Side-chain recognition between a minibinder and ribosomal protein bS6

The target is the bacterial small ribosomal subunit protein bS6.

Target sequence: MRYYETMMILKSSLDHEGTEGVITNFKGLIQKLGGKVIDEERWGRRKLAYPIKHQESGIYAILYFTGEGDLVKELDRVMKITDEVTRYRIVKRDDLLKKSLMRGE

Starting minibinder sequence: SLDNPLEFYVKNLDTGIDNYAFPEDEDADSLEIELYPGRFEIWPVKEGVPINGVAVEVPASVRSRTFRLEPVDDRPRVEEIPPQ

Modelled complex:
Amino acid sequence: MRYYETMMILKSSLDHEGTEGVITNFKGLIQKLGGKVIDEERWGRRKLAYPIKHQESGIYAILYFTGEGDLVKELDRVMKITDEVTRYRIVKRDDLLKKSLMRGE
Amino acid sequence: SLDNPLEFYVKNLDTGIDNYAFPEDEDADSLEIELYPGRFEIWPVKEGVPINGVAVEVPASVRSRTFRLEPVDDRPRVEEIPPQ
């Protein structure tokens, strides 16, 4: 079991319901694949210092989750083909395990 | 890679807007970005911390310039890509 972070930049044209729908779908996918969402951060709509796929703004969301390596491969595949996702990355966060152990989690 | 993601901090010095930039491909060893006219600082990110930034200027006489970014010994290598 490993800790992961995924940062997503979503199309700025999404409204609140669209944004919630996309994020909920990815949380559901993580759970379906045997993972667990442990936290999230919402940075909201932000201007970009440089354009990404011709977008000059984006909606930032970060999910923190646990899972196995096969989960990450499938999550990556789905994010890559999701039109509402302008950019994303997935990063190992094994440092969160150390922080969780220090907090008694 | 998932262990050592490629990431840069990019700040537009004219507007003060900043973002973290990263490639779509997790295995990429470089990042290409298109910058509109302005003054920018570009910093490689190491362990979540921007380090050793460089200034980049795109003159108002062009629509944009594309750069390839690479971290070389914790320093940014910024190479302009000529138009095709």
């Amino acid at each position: 079991m490993r800790y992961y972070e995924t940062m997503m930049i979503l199309k700025s044209s999404l409204d609140h319901e669209g944004t919630e729908g996309v994020i909920t779908n990815f949380k559901g996918l993580i759970q379906k694949l045997g993972g667990k969402v442990i936290d999230e951060e919402r940075w909201g709509r932000r201007k970009l210092a440089y354009p990404i796929k011709h977008q000059e703004s984006g909606i930032y969301a970060i999910l923190y989750f646990t899972g196995e390596g096969d989960l990450v491969k499938e999550l990556d595949r789905v994010m890559k083909i999701t039109d509402e996702v302008t950019r994303y990355r997935i990063v190992k966060r094994d440092d969160l395990l150390k922080k969780s152990l220090m907090r008694g989690e | 890679s998932l262990d050592n993601p490629l990431e840069f901090y990019v700040k537009n010095l004219d507007t003060g807007i900043d973002n973290y930039a990263f490639p779509e491909d997790e295995d990429a060893d470089s990042l290409e970005i298109e910058l509109y006219p302005g003054r920018f600082e570009i910093w490689p990110v190491k362990e979540g911390v921007p380090i050793n930034g460089v200034a980049v200027e795109v003159p108002a006489s062009v629509r944009s310039r594309t750069f390839r970014l690479e971290p070389v010994d914790d320093r940014p290598r910024v190479e302009e890509i000529p138009p095709q």

All structures here, and all judgments of whether an edit helps, harms or maintains binding, come from computation rather than measurement.

The first step changes N to L at position 19 of the binder, whose starting sequence serves as the reference. N19, on the second strand, hydrogen-bonds to target Y60 and the backbone of K47 and A49, and rests against L48 and A49. The edit is predicted to weaken binding greatly, and no reliable complex emerges. Leucine is similar in size but its side chain cannot form hydrogen bonds, which probably leaves the target's polar groups unsatisfied.

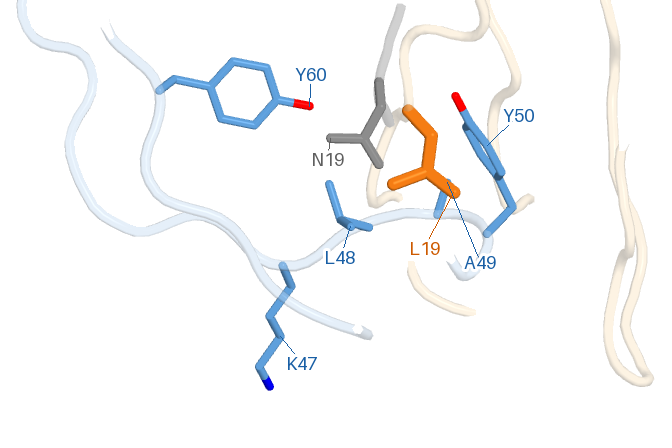
N to L at position 19, overlaid on the reference pose near target K47 to Y50 and Y60, with the old side chain gray, the new one orange and target residues blue. Throughout, dashed lines are the polar contacts of just the one model drawn; the text counts only contacts that most of the models share.

The next step makes E to Q at position 26, where the binder's loop glutamate lies near the like charge of target D76. Predicted binding strengthens, and this variant becomes the reference. Q26 hydrogen-bonds to the backbone of target I90, while binder V10 loses contact with target Y50. The neutral amide likely removes a repulsion while supplying a hydrogen-bond donor.

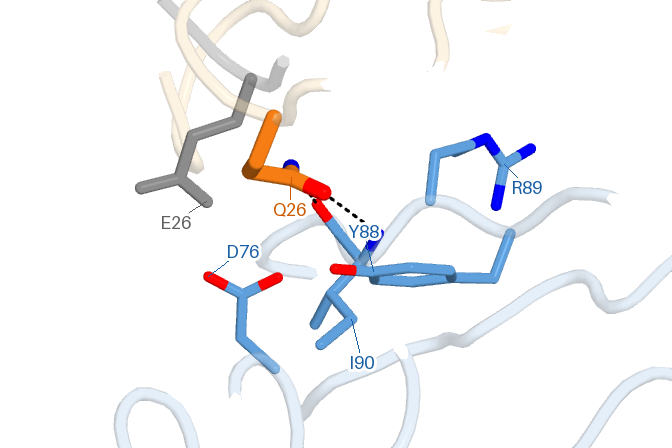
E to Q at position 26, with target D76, Y88, R89 and I90.

Binder F22, a loop residue, nestles against target M7, I9, R87, Y88 and R89. Changing F to D at position 22 is predicted to weaken binding severely, leaving no dependable pose. The nearby arginines might seem to invite an acid, but the site apparently needs a broad nonpolar surface, which a short, charged aspartate cannot provide.

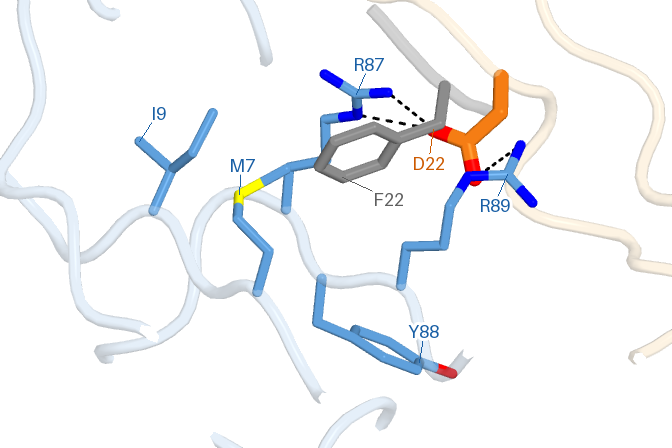
F to D at position 22, with target M7, I9 and R87 to R89.

On the binder's fourth strand, F to K at position 40 replaces a ring that only grazes target A49. The edit is predicted to weaken binding and is dropped. Lysine grazes A49 too, and binder Y36 gains a hydrogen bond to target E56, so the contacts do not explain the loss. The phenylalanine may help support the binder's own fold.

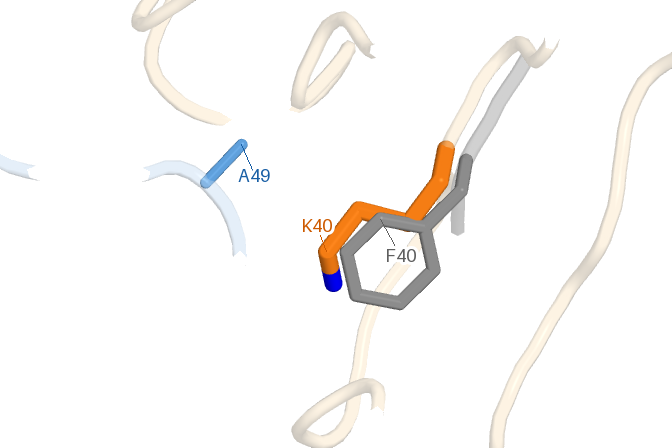
F to K at position 40, with target A49.

D to E at position 18 lengthens an acidic residue on the binder's second strand that has only slight contact with target A49. This is predicted to strengthen binding, and the reference now carries E18. The glutamate brushes target R46 as well as A49, while binder N19 stops resting against A49. Reaching toward the positive arginine could help, as could glutamate's greater suitability for strands, but no salt bridge appears.

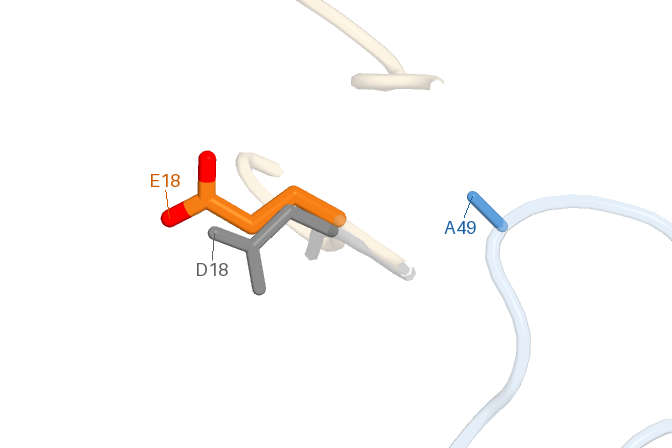
D to E at position 18, with target A49.

One step combines two loop edits, E to Y at position 24 and Y to F at position 36. Binder E24 forms a salt bridge with target K53 and lies against R87, while binder Y36 leans on target P51. Together they are predicted to weaken binding sharply, with no convincing placement on the target. Losing the acid between basic residues is a plausible cause, although this step cannot separate the edits.

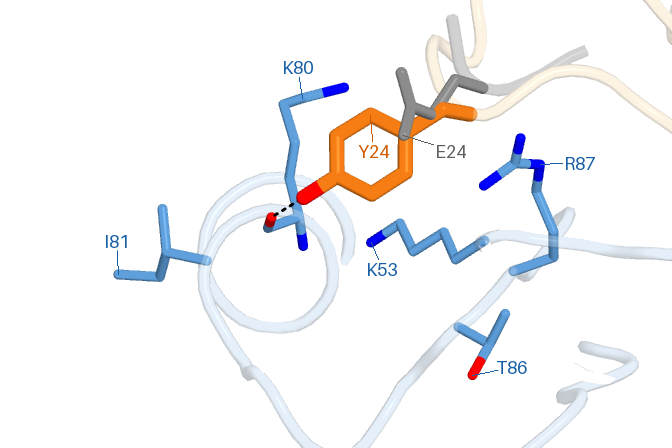
E to Y at position 24, with target K53, K80, I81, T86 and R87.

V to Y at position 10 enlarges a residue on the binder's first strand that, in the current reference, touches target A49 and Y50. Binding is predicted to weaken greatly, and the complex cannot be modelled with confidence. A space that suits compact valine probably has no room for a tyrosine ring.

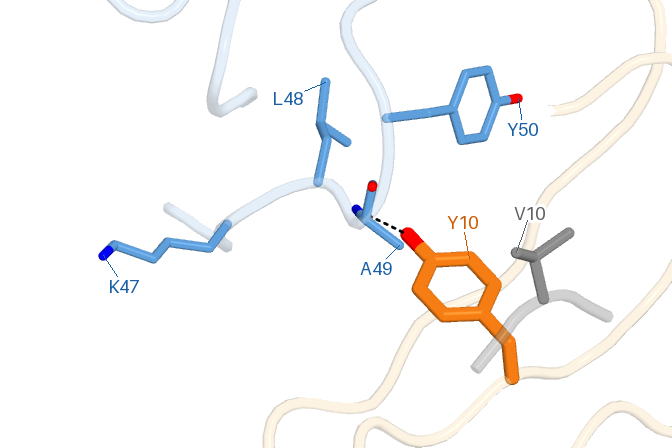
V to Y at position 10, with target K47 to Y50.

P to V at position 44 alters a residue on the binder's fourth strand that has no persistent contact with the target. The prediction is that binding strengthens, so V44 joins the reference. Valine makes no lasting contact either, suggesting an indirect effect. It favors strand geometry and restores the backbone NH that proline lacks, which may steady the binder's sheet.

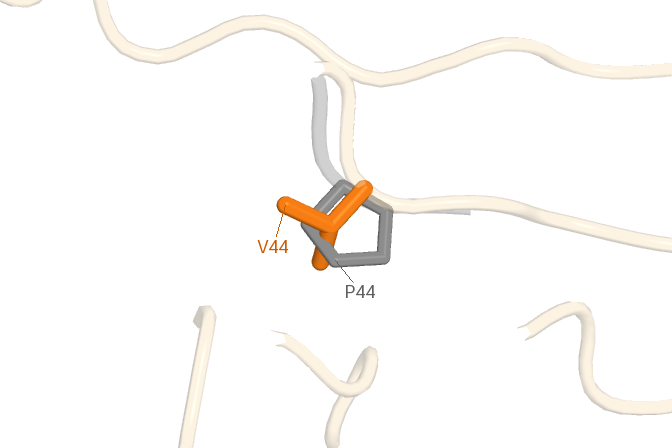
P to V at position 44, with no target residue close enough to be drawn.

Y to L at position 36 removes the binder ring that rests on target P51. Predicted binding is essentially unchanged, and the reference keeps tyrosine. Leucine finds no stable contact, so the ring seems to contribute little. That makes the edit at position 24 the likelier source of the earlier paired loss.

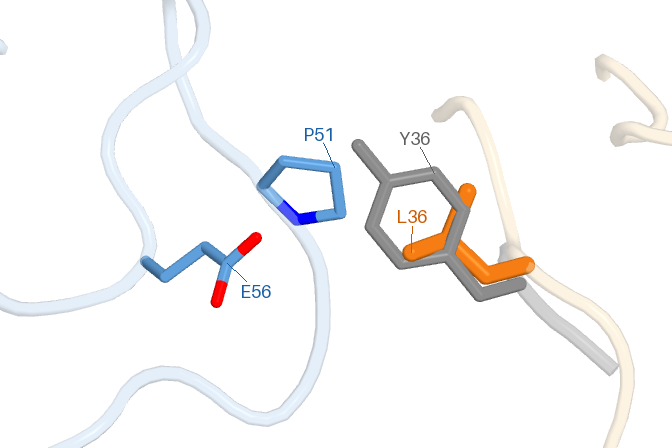
Y to L at position 36, with target P51 and E56.

Neighbors on the binder's second strand change together in the next step, N to S at position 19 and Y to P at position 20. N19 currently hydrogen-bonds to the backbone of target K47 and A49 and touches L48, while Y20 lies against target M7. The pair is predicted to strengthen binding, and both edits are carried forward. S19 retains the hydrogen bond to A49, and P20 contacts both M7 and Y60. Serine may preserve the essential polar link while proline fits snugly and stiffens the backbone, but neither edit can be credited alone.

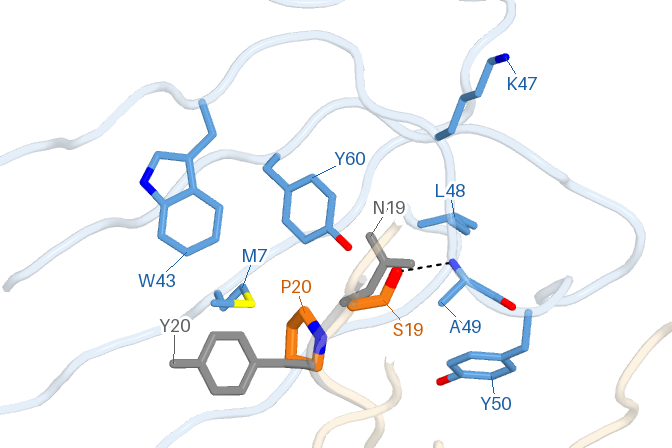
N to S at position 19 and Y to P at position 20, with target M7, W43, K47 to Y50 and Y60.

S to P at position 19 then replaces the binder serine that hydrogen-bonds to the backbone of target A49. A large weakening of binding is predicted, with no trustworthy pose. Proline, like leucine, has no side-chain donor, whereas asparagine and serine both do, which points to a need for this hydrogen bond. Consecutive prolines may also distort the strand.

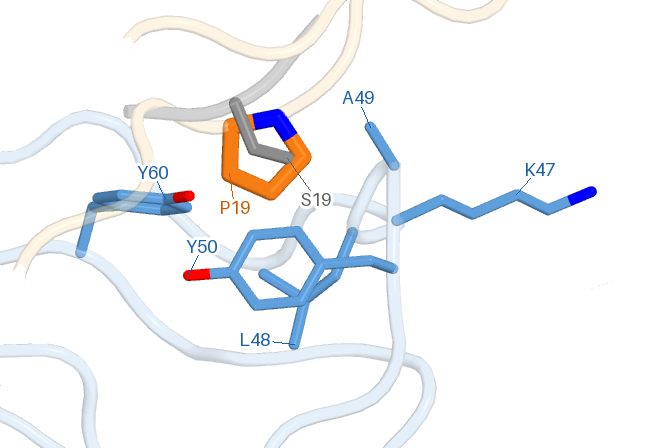
S to P at position 19, overlaid on the reference pose near target K47 to Y50 and Y60.

Binder A21, also on the second strand, sits against target Y50. Changing A to F at position 21 is predicted to weaken binding markedly. Phenylalanine still touches Y50, and that target residue even gains a contact with binder S19 and a hydrogen bond from the backbone of P20. These contacts do not account for the loss, though the larger ring may force a less favorable fit.

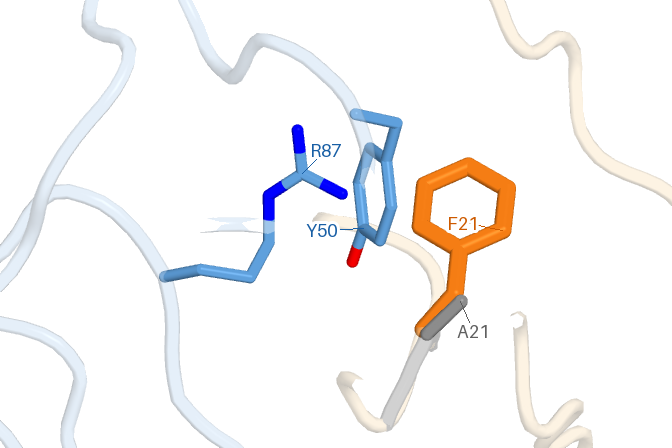
A to F at position 21, with target Y50 and R87.

Another step pairs L to V at position 2 with A to K at position 21. Binder L2, in the N-terminal loop, contacts target V72, I90 and K92 and makes a backbone-to-backbone hydrogen bond with K92, while A21 meets Y50. The combination is predicted to weaken binding greatly and yields no reliable complex. Lysine, like phenylalanine, may be too large at position 21, but this pair alone cannot clear the valine.

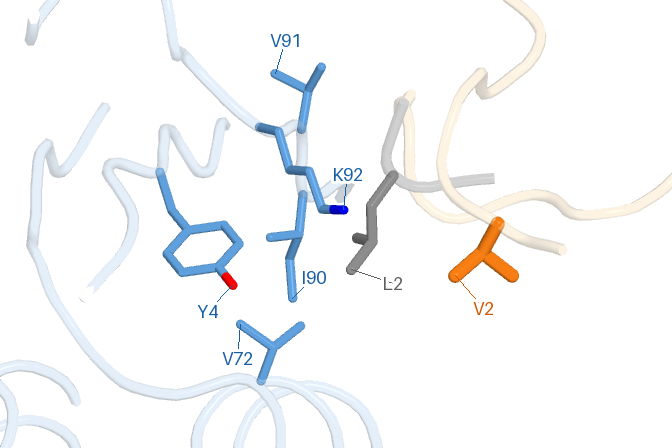
L to V at position 2, overlaid on the reference pose near target Y4, V72 and I90 to K92.

L to M at position 2 puts a more flexible side chain where the binder's leucine meets target V72, I90 and K92. Binding is predicted to hold steady, and leucine stays. Methionine keeps the contacts with V72 and I90 and the backbone hydrogen bond to K92, so leucine's exact shape seems unimportant.

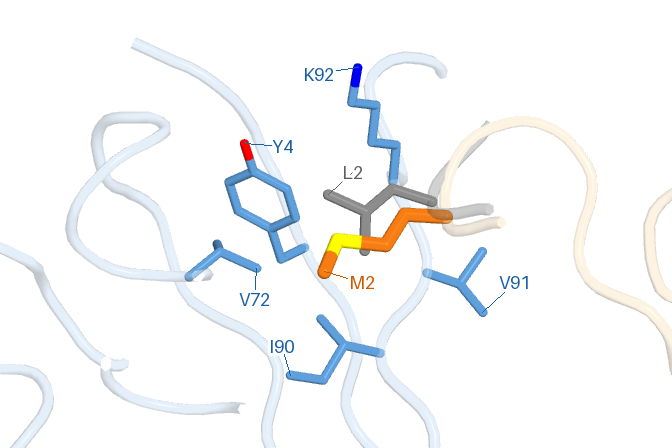
L to M at position 2, with target Y4, V72 and I90 to K92.

L to V at position 2 returns, now with Y to H at position 36. Binder L2 has the same contacts as before, and Y36 touches target P51 and hydrogen-bonds to E56. Predicted binding stays about level, so the reference stands. Valine contacts target I90 and V91 and keeps the backbone bond to K92, histidine reproduces tyrosine's contacts, and binder D3 no longer rests against K92. Since valine is tolerated here, lysine at position 21 probably caused the earlier loss.

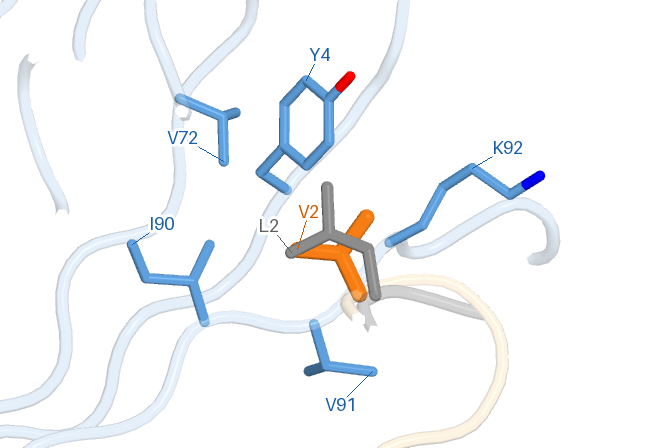
L to V at position 2, with target Y4, V72 and I90 to K92.

P to L at position 23 changes a binder loop residue that only skims target R87 and Y88. The edit is predicted to weaken binding substantially. Leucine skims those residues and R89, but its neighbors rearrange. Binder E24 trades its salt bridge with target K53 for one with R87 and touches Y88. Binder P20 leaves target M7 and gains a backbone hydrogen bond to Y50, and binder D3 stops resting against K92. Proline's rigidity probably holds this stretch in its preferred shape.

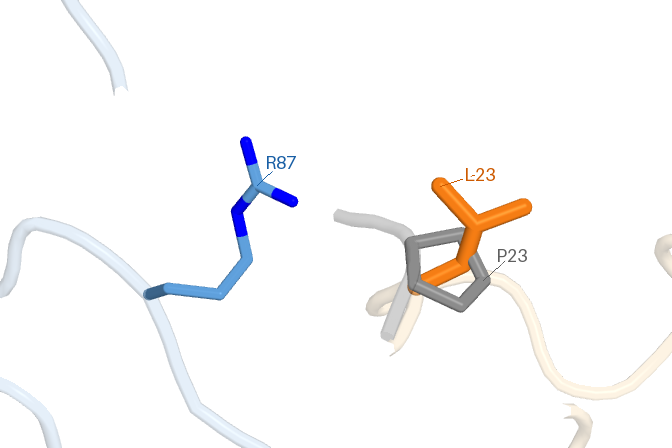
P to L at position 23, with target R87.

L to E at position 2 is combined with Y to I at position 36, replacing the binder residues that meet target V72, I90 and K92, and target P51 and E56, respectively. Little change in binding is predicted, and neither edit is kept. E2 forms a salt bridge with K92 in place of leucine's contacts, while I36 makes no lasting contact. Binder N4 now lies against target V91 and K92 and hydrogen-bonds to the K92 backbone, as D3 loses its close packing there. The terminus seems able to compensate by rearranging.

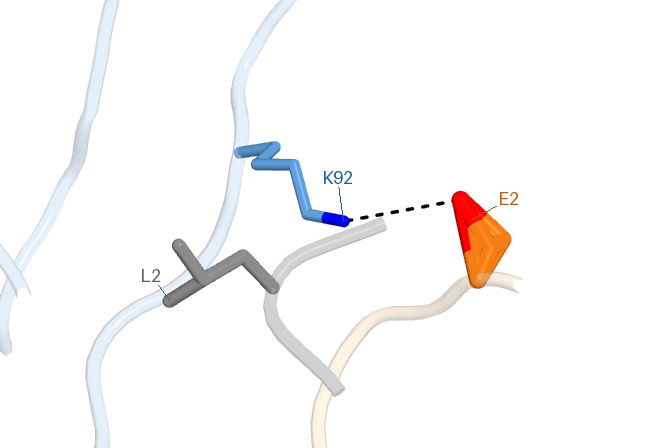
L to E at position 2, with the reference binder overlaid on the new pose near target K92.

The best design overall carries D to E at position 18, N to S at position 19, Y to P at position 20, E to Q at position 26 and P to V at position 44. It is predicted to bind far more strongly than the starting design, with a confidently modelled interface.

Final sequence: SLDNPLEFYVKNLDTGIESPAFPEDQDADSLEIELYPGRFEIWVVKEGVPINGVAVEVPASVRSRTFRLEPVDDRPRVEEIPPQ

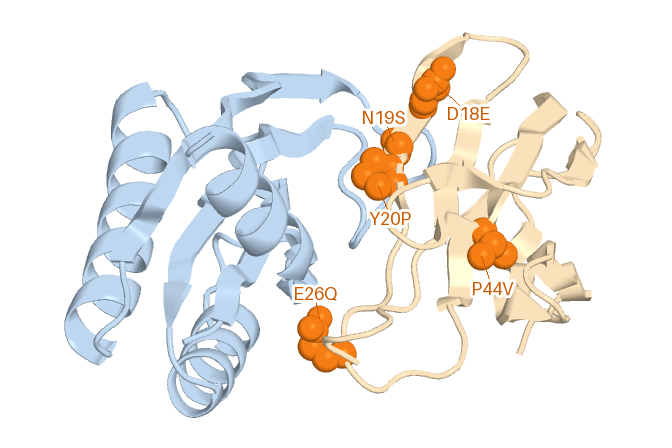
The whole final complex, with the target pale blue, the binder pale orange and side chains that differ from the start as orange spheres.

Against bS6, the predictions favor a close fit along target K47 to Y50 and on the neighboring surface around M7, I9 and R87 to R89. Binder position 19 needs a small hydrogen-bond donor for the A49 backbone, with serine next to P20 the best arrangement tried. Positions 10 and 21 favor compact nonpolar side chains against Y50, and position 22 favors a large hydrophobic ring. Rigid proline suits position 23, an acid near target K53 probably suits position 24, and a neutral amide suits position 26 near target D76.

At or beyond the edge of the interface, the predictions prefer glutamate at binder position 18, phenylalanine at 40 and valine at 44, while positions 2 and 36 accept varied chemistry. Binder D3, P5, E7, I17 and I33 also contact the target but remain untested. The changes to avoid are adding bulk at 10 or 21, removing the donor at 19, putting an acid at 22 or 26, and loosening the loop at 23.